# A minibinder against 16 kDa phloem protein 1

A leucine sits on a surface loop of the 16 kDa phloem protein 1 from Brassicaceae, a hydrophobic side chain among aspartates and serines. That loop and the neighboring strands formed the site for a helical minibinder of 63 residues. Nothing here was measured; every structure and every effect on binding is a prediction.

Target sequence: MAVGILEVSLISGKGLKRSDFLGKIDPYVEIQYKGQTRKSSVAKEDGGRNPTWNDKLKWRAEFPGSGADYKLIVKVMDHDTFSSDDFIGEATVHVKELLEMGVEKGTAELRPTKYNIVDSDLSFVGELLIGVSYSLLQDRGMDGEQFGGWKHSQVD

Starting binder: QELSAEEFRDAFVEILSRYGIPDYGELRELFRRYLRTRDPEERRRLNRALLEFLEEYRRRHAQ

Co-folded model of the target and the binder:
Amino acid sequence: MAVGILEVSLISGKGLKRSDFLGKIDPYVEIQYKGQTRKSSVAKEDGGRNPTWNDKLKWRAEFPGSGADYKLIVKVMDHDTFSSDDFIGEATVHVKELLEMGVEKGTAELRPTKYNIVDSDLSFVGELLIGVSYSLLQDRGMDGEQFGGWKHSQVD
Amino acid sequence: QELSAEEFRDAFVEILSRYGIPDYGELRELFRRYLRTRDPEERRRLNRALLEFLEEYRRRHAQ
């Protein structure tokens, strides 16, 4: 079992809308990984249709982890000061191969990619630009002073 | 064999998040009818049609 940091770079959104009426929205993103949820900041600029967040969200990630699914459940929400927040839509980002590569090589990344956001009727309601990275936490067998005595004494 | 409405939505969200699929309009129309129907025979027919769509998409994009 390896442990590392799974980081989502939530960069921006484009064409976001609620399937109701066209109005201003205050979008934020709620991302769940293996039952743990993180939330982005709320975007309030430009009526919320094309937000820029540039937020980073982080989880401690084990590999192999519990369960079989290695996916980010990405939900776009519309924040409302006076009532409950409304669901805009969702996407799924699979990260199993990223984790496999990251554990093998110490780090791995998925470059920022556009993901479609769909509502409960499977209507497209915008897209998000998301990057994902994984960095293996130093556990053992990494370079450093973990076995400094005997390892230090033999340098060629 | 039979999936719930929630299970269908989750499966199709996975596919649609990454792929712009040309026959998406047909899928969306079938799913809407499945959600609205109160006729048990129509519901079973639509369930089977949605499963066939899902299996076809997974076969084309399987890894």

The binder's first helix lay across the target's strands around E90 and N116, while its second helix met the target loop from D119 to F124. Binder residues F12, L16, Y24, L27 and F31 surrounded that loop's leucine, L122. Each trial was made from, and compared with, the best design so far, called the working design.

## Both helices and the L122 loop

Trial 1 made R9->Y in the first helix, where the arginine had formed a salt bridge with target E90 and touched S120. The replacement was predicted to enhance affinity and was kept. The tyrosine hydrogen-bonded to target E90 and lay against E90, D119, S120 and L122, while binder R32 reached target D121. The ring's broader coverage probably outweighed the lost charge pair.

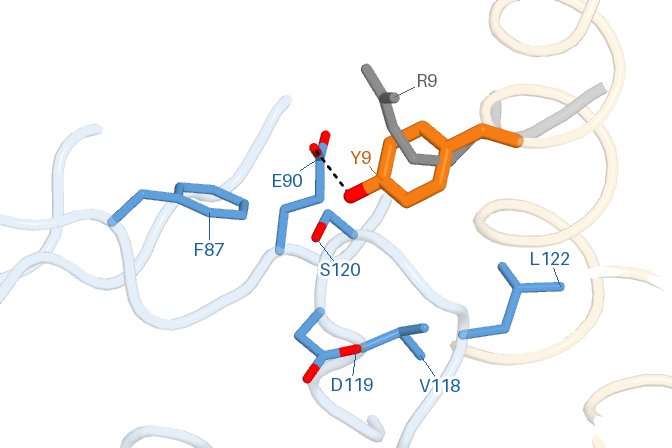
R9->Y, with the old side chain gray, the new one orange, and target residues including E90, D119, S120 and L122 blue. Only one of the repeated predictions is pictured each time, with dashes for its possible hydrogen bonds; some don't hold up in repeat predictions, and the text doesn't count them.

Trial 2 made F31->I in the second helix, where the phenylalanine had rested against target L122. Calculations indicated that this strongly disfavored complex formation, so F31 stayed. Isoleucine still reached L122, but binder F12 lost that contact, and binder E14 lost its salt bridge to target K71. The aromatic ring may have helped seat the whole binder.

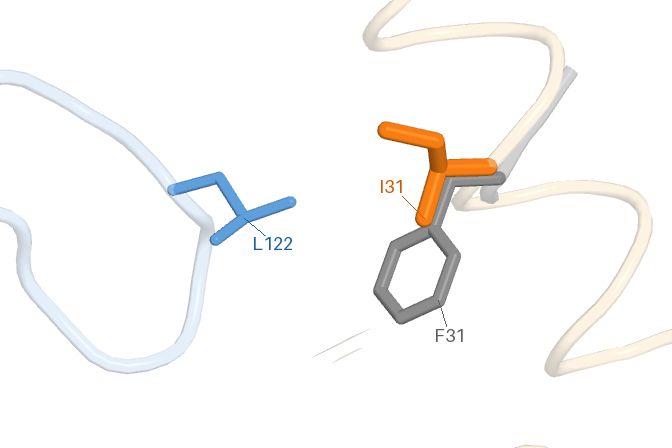
F31->I beside target L122, with the old binder laid onto the new pose.

Trial 3 combined E14->Q/L16->T/Y24->L. Binder E14 had paired with target K71, L16 had touched target V118, L122 and F124, and Y24 had contacted the last two and hydrogen-bonded to their backbone. The variant was expected to grip far more loosely than the working design and was dropped. Q14 lost the salt bridge, T16 kept only a backbone hydrogen bond to target N116, and L24 only touched F124. Reduced hydrophobic coverage was a plausible cause, though no replacement was isolated.

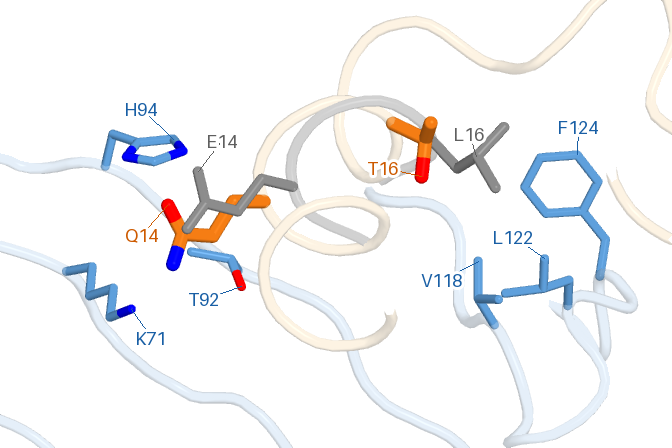
L16->T and E14->Q with target K71, T92, H94, V118, L122 and F124.

## The binder's connecting loop and target F124

Trial 4 made G20->R in the loop after the first helix, where glycine had made no lasting target contact. The replacement greatly enhanced predicted affinity and joined the working design. The arginine lay against target F124, and binder Y9 traded its hydrogen bond to target E90 for one to the V118 backbone. Arginine's long chain and flat guanidinium group suit aromatic rings, so the gain probably came from covering more of F124.

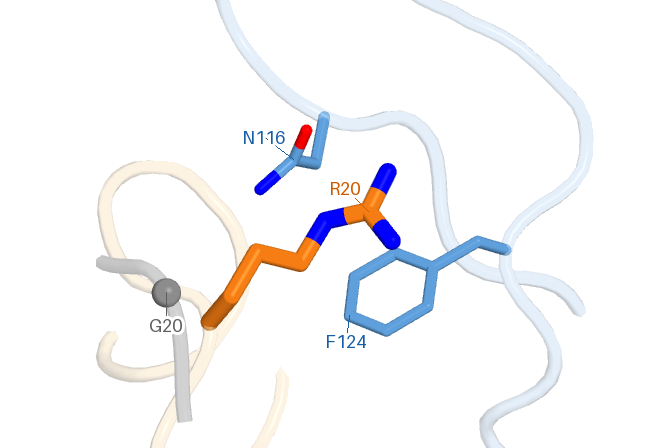
G20->R with target N116 and F124.

Trial 5 combined A11->G/Y24->R/L35->K. Binder A11 had no regular target partner, Y24 had touched target L122 and F124, and L35 had only grazed target S120 and D121. Calculations indicated that the set favored complex formation, and all three were carried forward. G11 stayed clear of the target, while R24 retained the F124 contact and a hydrogen bond to the L122 backbone. K35 added a salt bridge to D121 and a hydrogen bond to the S120 backbone. Complementing the acidic loop may have helped, but this trial could not apportion credit.

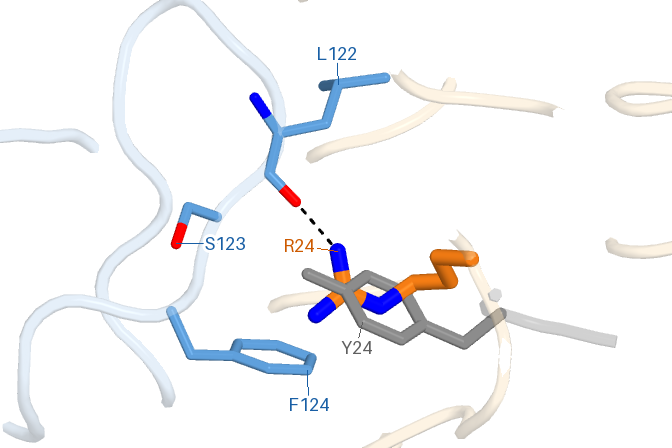
Y24->R with target L122, S123 and F124.

## The first helix against the strands

Trial 6 made E14->S, replacing a glutamate that had paired with target K71 and leaned on T92 and H94. The binder was expected to grip more loosely, and E14 was retained. Serine hydrogen-bonded to H94 but gave up both the salt bridge and the packing, presumably because it was too short to cover this surface.

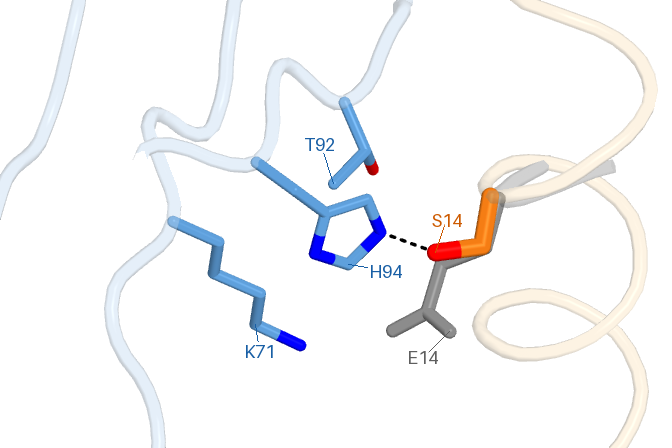
E14->S with target K71, T92 and H94.

Trial 7 made D10->E, where the aspartate had sat near the similarly charged target E90. The replacement was predicted to be roughly neutral for affinity and was not adopted. Binder Y9 gained contact with target F87, but the glutamate remained near E90, so any repulsion probably persisted.

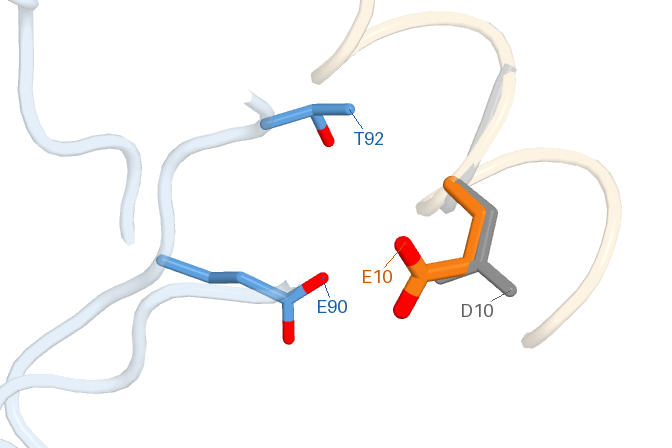
D10->E with target E90 and T92.

Trial 8 made S17->V. The serine had nestled against target A91, hydrogen-bonded to the T92 backbone, and shared a backbone-to-backbone hydrogen bond with N116. Calculations indicated that valine strongly disfavored complex formation, and it was discarded. The variant could not be placed reliably on the target. Valine lacks a hydroxyl and branches near the backbone, so it may have both removed a hydrogen bond and crowded a close approach.

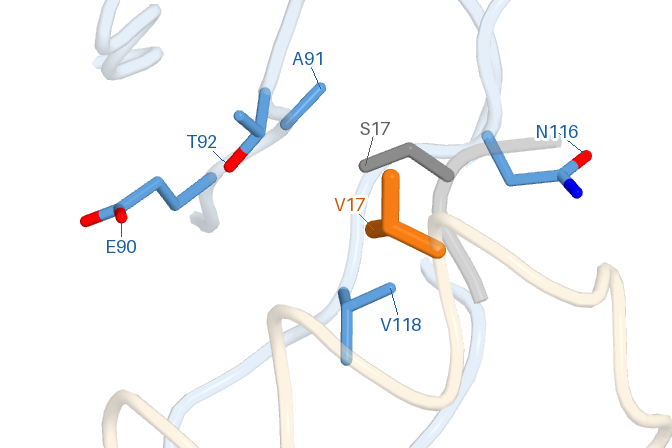
S17->V laid onto the earlier design's pose, near target A91, T92 and N116.

## In and around the helical contact face

Trial 9 combined L27->T/R32->V/A62->G. Binder L27 had touched target L122, R32 had formed a salt bridge with target D121, and A62 had no stable target contact. The variant was expected to hold far more loosely and was set aside. No trustworthy bound arrangement emerged. Poorer coverage of L122 or the missing charge could have contributed, but the trial did not separate them.

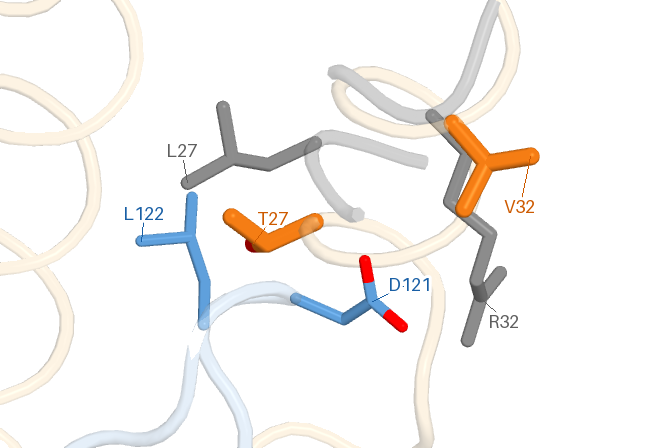
R32->V and L27->T laid onto the earlier design's pose, with target D121 and L122.

Trial 10 made A49->R in the third helix, where alanine had not engaged the target. The replacement left predicted affinity about the same and was not kept. Arginine found no partner either, probably because the position lay too far from the site.

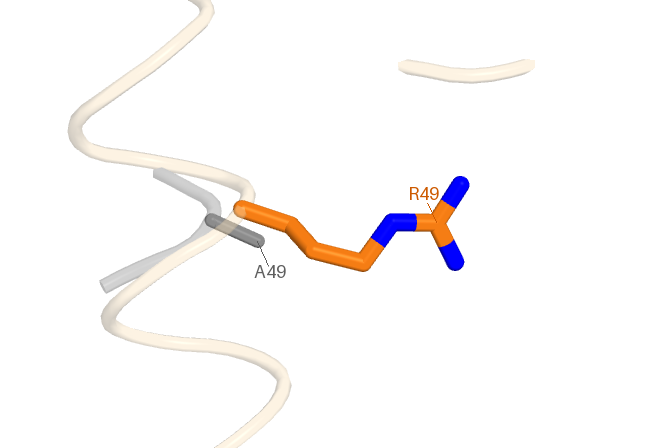
A49->R, with no target residue close enough to draw.

Trial 11 made L51->M, another third-helix position without a target partner. Calculations indicated little effect on complex formation, and L51 stayed. Methionine also remained outside the interface, and the binder apparently tolerated this exchange of similar hydrophobic side chains.

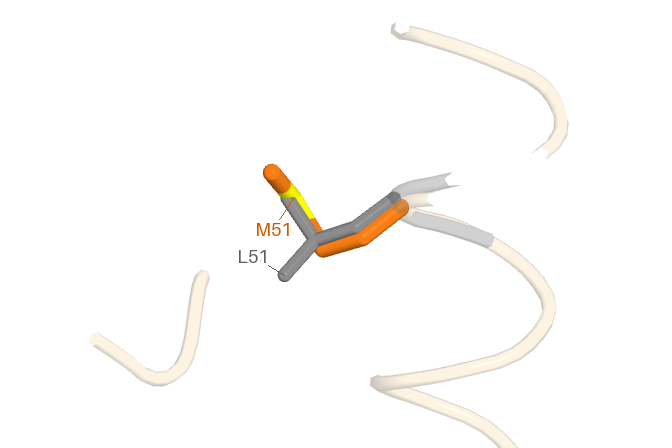
L51->M, with no target residue near enough to show.

Trial 12 made S17->H, returning to the first-helix serine that met target A91, T92 and N116. The modelled grip was far looser than the working design's, so serine remained. As with valine, the binding geometry was uncertain. Histidine can form hydrogen bonds, which suggested that polarity alone was insufficient and that the position also needed a small side chain.

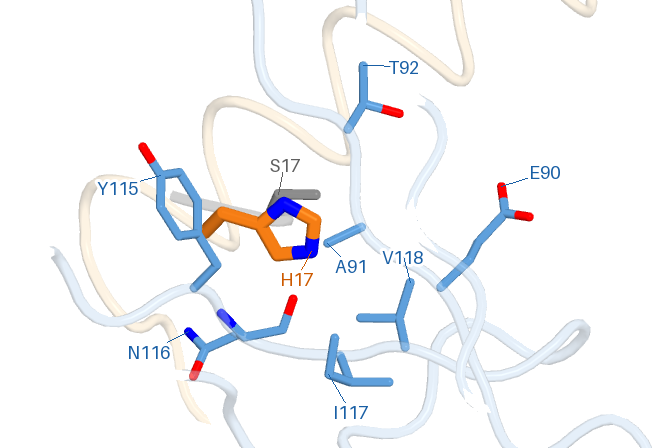
S17->H among target residues including A91, T92, Y115 and N116.

Trial 13 combined E2->L/I21->P/R32->V. Binder E2 had been outside the interface, I21 had brushed target F124, and R32 had paired with target D121. Together the replacements were predicted to be about neutral for affinity, and none was kept. L2 and P21 made no lasting target contact, while V32 touched D121 without a salt bridge. That bridge therefore seemed dispensable here, making L27->T the likelier, though unproven, cause of the loss in trial 9.

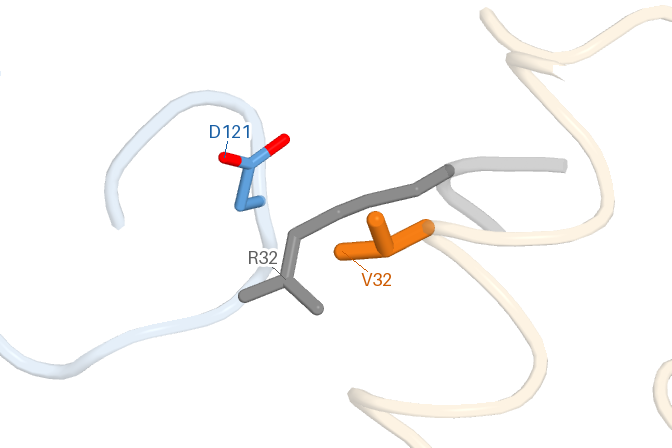
R32->V beside target D121.

Trial 14 made I21->P alone, at the loop position that had skimmed target F124. Calculations indicated that it was essentially neutral toward complex formation, and I21 stayed. Proline skimmed F124 too, consistent with a peripheral role. New contacts from binder Y9 to target F87 and binder R18 to target T113 brought no evident benefit.

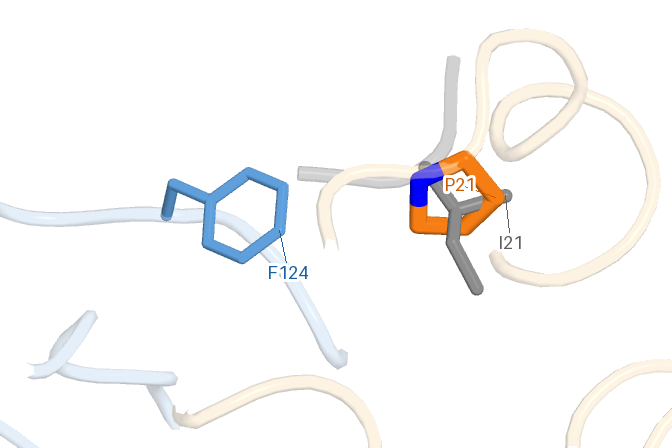
I21->P beside target F124.

Trial 15 combined L16->I/R18->I/L27->F. Binder L16 had lain against target V118 and F124, R18 against target Y115, and L27 against target L122. The variant was expected to grip much more loosely and was rejected. I16 touched L122 in place of F124, I18 and F27 kept their predecessors' partners, and binder V13 lost target V118. The altered shapes may have spoiled a close fit, although no single replacement could be blamed.

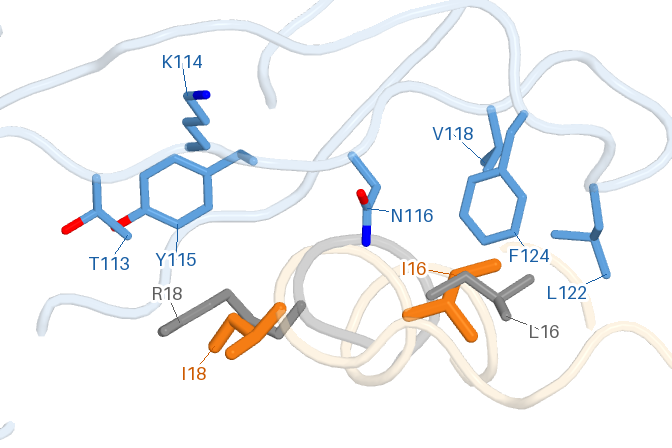
L16->I and R18->I among target residues including Y115, V118, L122 and F124.

## The polar rim and the surroundings of L122

Trial 16 made E14->H at the glutamate that had contacted target K71, T92 and H94. The replacement was roughly neutral for predicted affinity, and E14 remained. Histidine lost the K71 salt bridge but both hydrogen-bonded to H94 and rested against it. Compared with serine in trial 6, this suggested that a polar side chain large enough to pack could stand in for the charge pair.

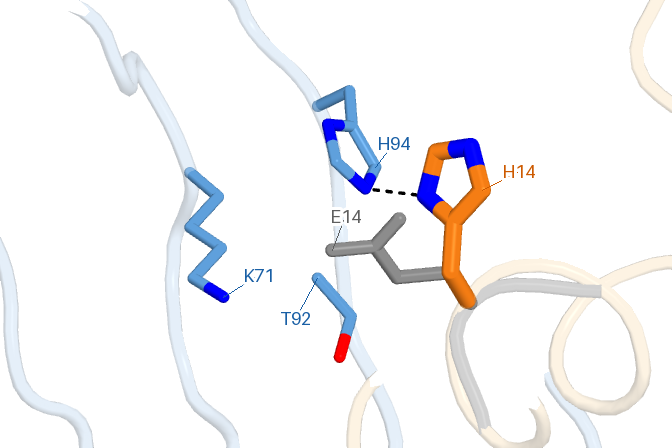
E14->H with target K71, T92 and H94.

Trial 17 made F31->V, again replacing the ring beside target L122. Calculations indicated that this disfavored complex formation, so it was not kept. Valine still touched L122, as isoleucine had. Both results pointed to a preference for the ring over a beta-branched side chain, though size alone could not explain why the smaller valine cost less.

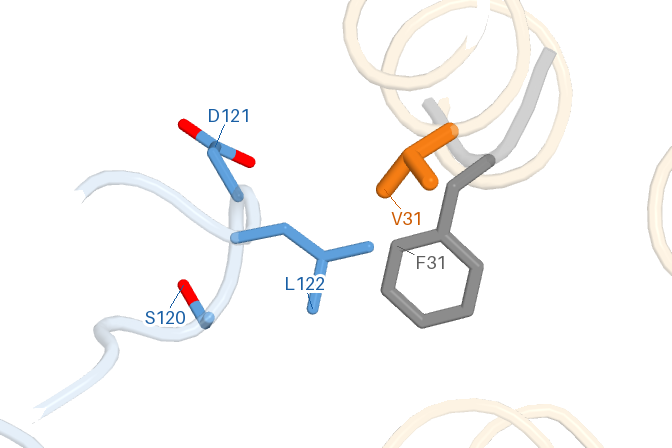
F31->V with target S120, D121 and L122.

Trial 18 made K35->L, reversing part of trial 5. The lysine had paired with target D121 and hydrogen-bonded to the S120 backbone. With leucine restored, the binder was expected to grip far more loosely, and K35 stayed. Leucine made no persistent target contact. This trial isolated the lysine's contribution, which probably came from matching the loop's negative charge and polar backbone.

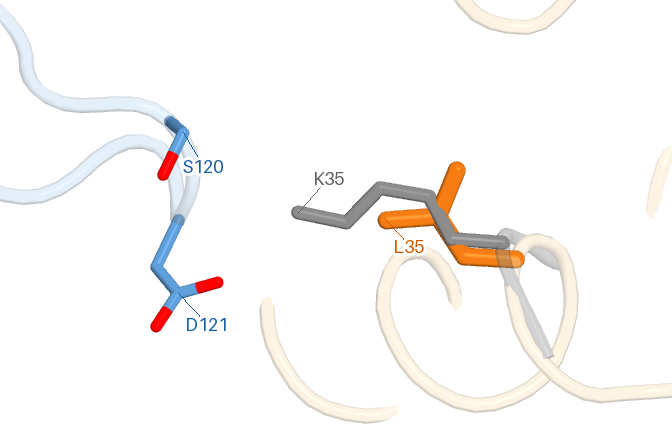
K35->L with target S120 and D121.

Trial 19 made Y9->R, reversing trial 1. The tyrosine had covered target E90, D119, S120 and L122 and hydrogen-bonded to the V118 backbone. The replacement reduced predicted affinity, so Y9 was retained. Arginine made only a salt bridge to E90, and binder R32 lost its own to target D121. Broad ring contact again appeared to be worth more than charge pairing at this position.

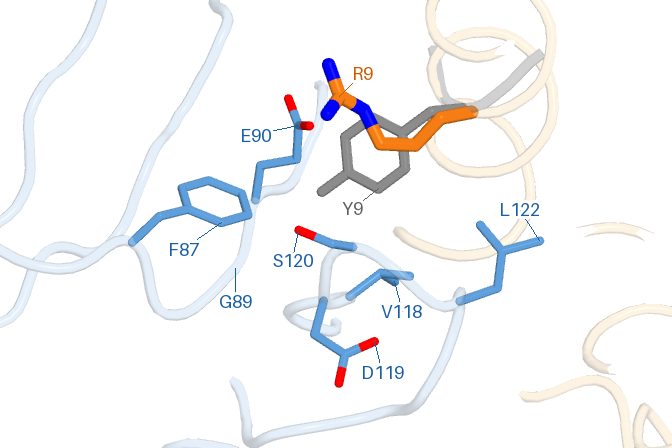
Y9->R among target residues including E90, V118, D119, S120 and L122.

## The interface as a whole

The best design overall came from trial 5 and carried R9->Y/A11->G/G20->R/Y24->R/L35->K. It was predicted to bind far better than the starting binder, with a confidently modelled interface.

Final binder: QELSAEEFYDGFVEILSRYRIPDRGELRELFRRYKRTRDPEERRRLNRALLEFLEEYRRRHAQ

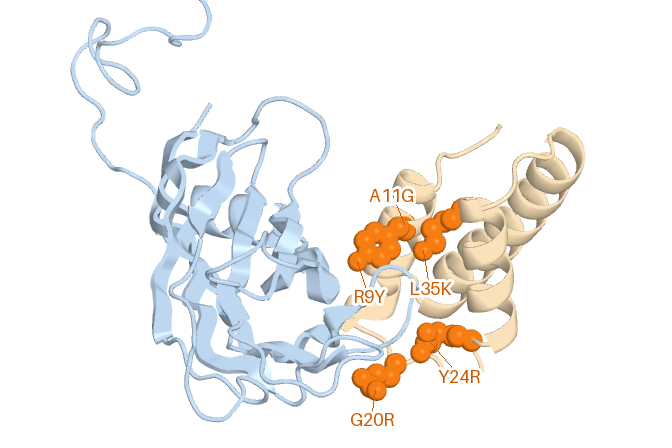
The final complex, with the target pale blue, the binder pale orange, and side chains that differ from the start as orange spheres.

Along the target's loop, the predictions favored a tyrosine at binder position 9 to span strand and loop, an arginine at 20 to cover target F124, and a lysine at 35 to meet target S120 and D121. Beside target L122 they favored phenylalanine at binder position 31. Leucines at binder positions 16 and 27 also seemed worth preserving, although that evidence came only from combined replacements.

Along the strands, the predictions favored a small hydrogen-bonding serine at binder position 17, and either glutamate or histidine at 14 to lie against target H94. They argued against bulkier side chains at binder position 17, beta-branched ones at 31, shortening 14 to serine, and trading the lysine at 35 for leucine. Replacements at the fringe of the interface or in the third helix offered no predicted gain.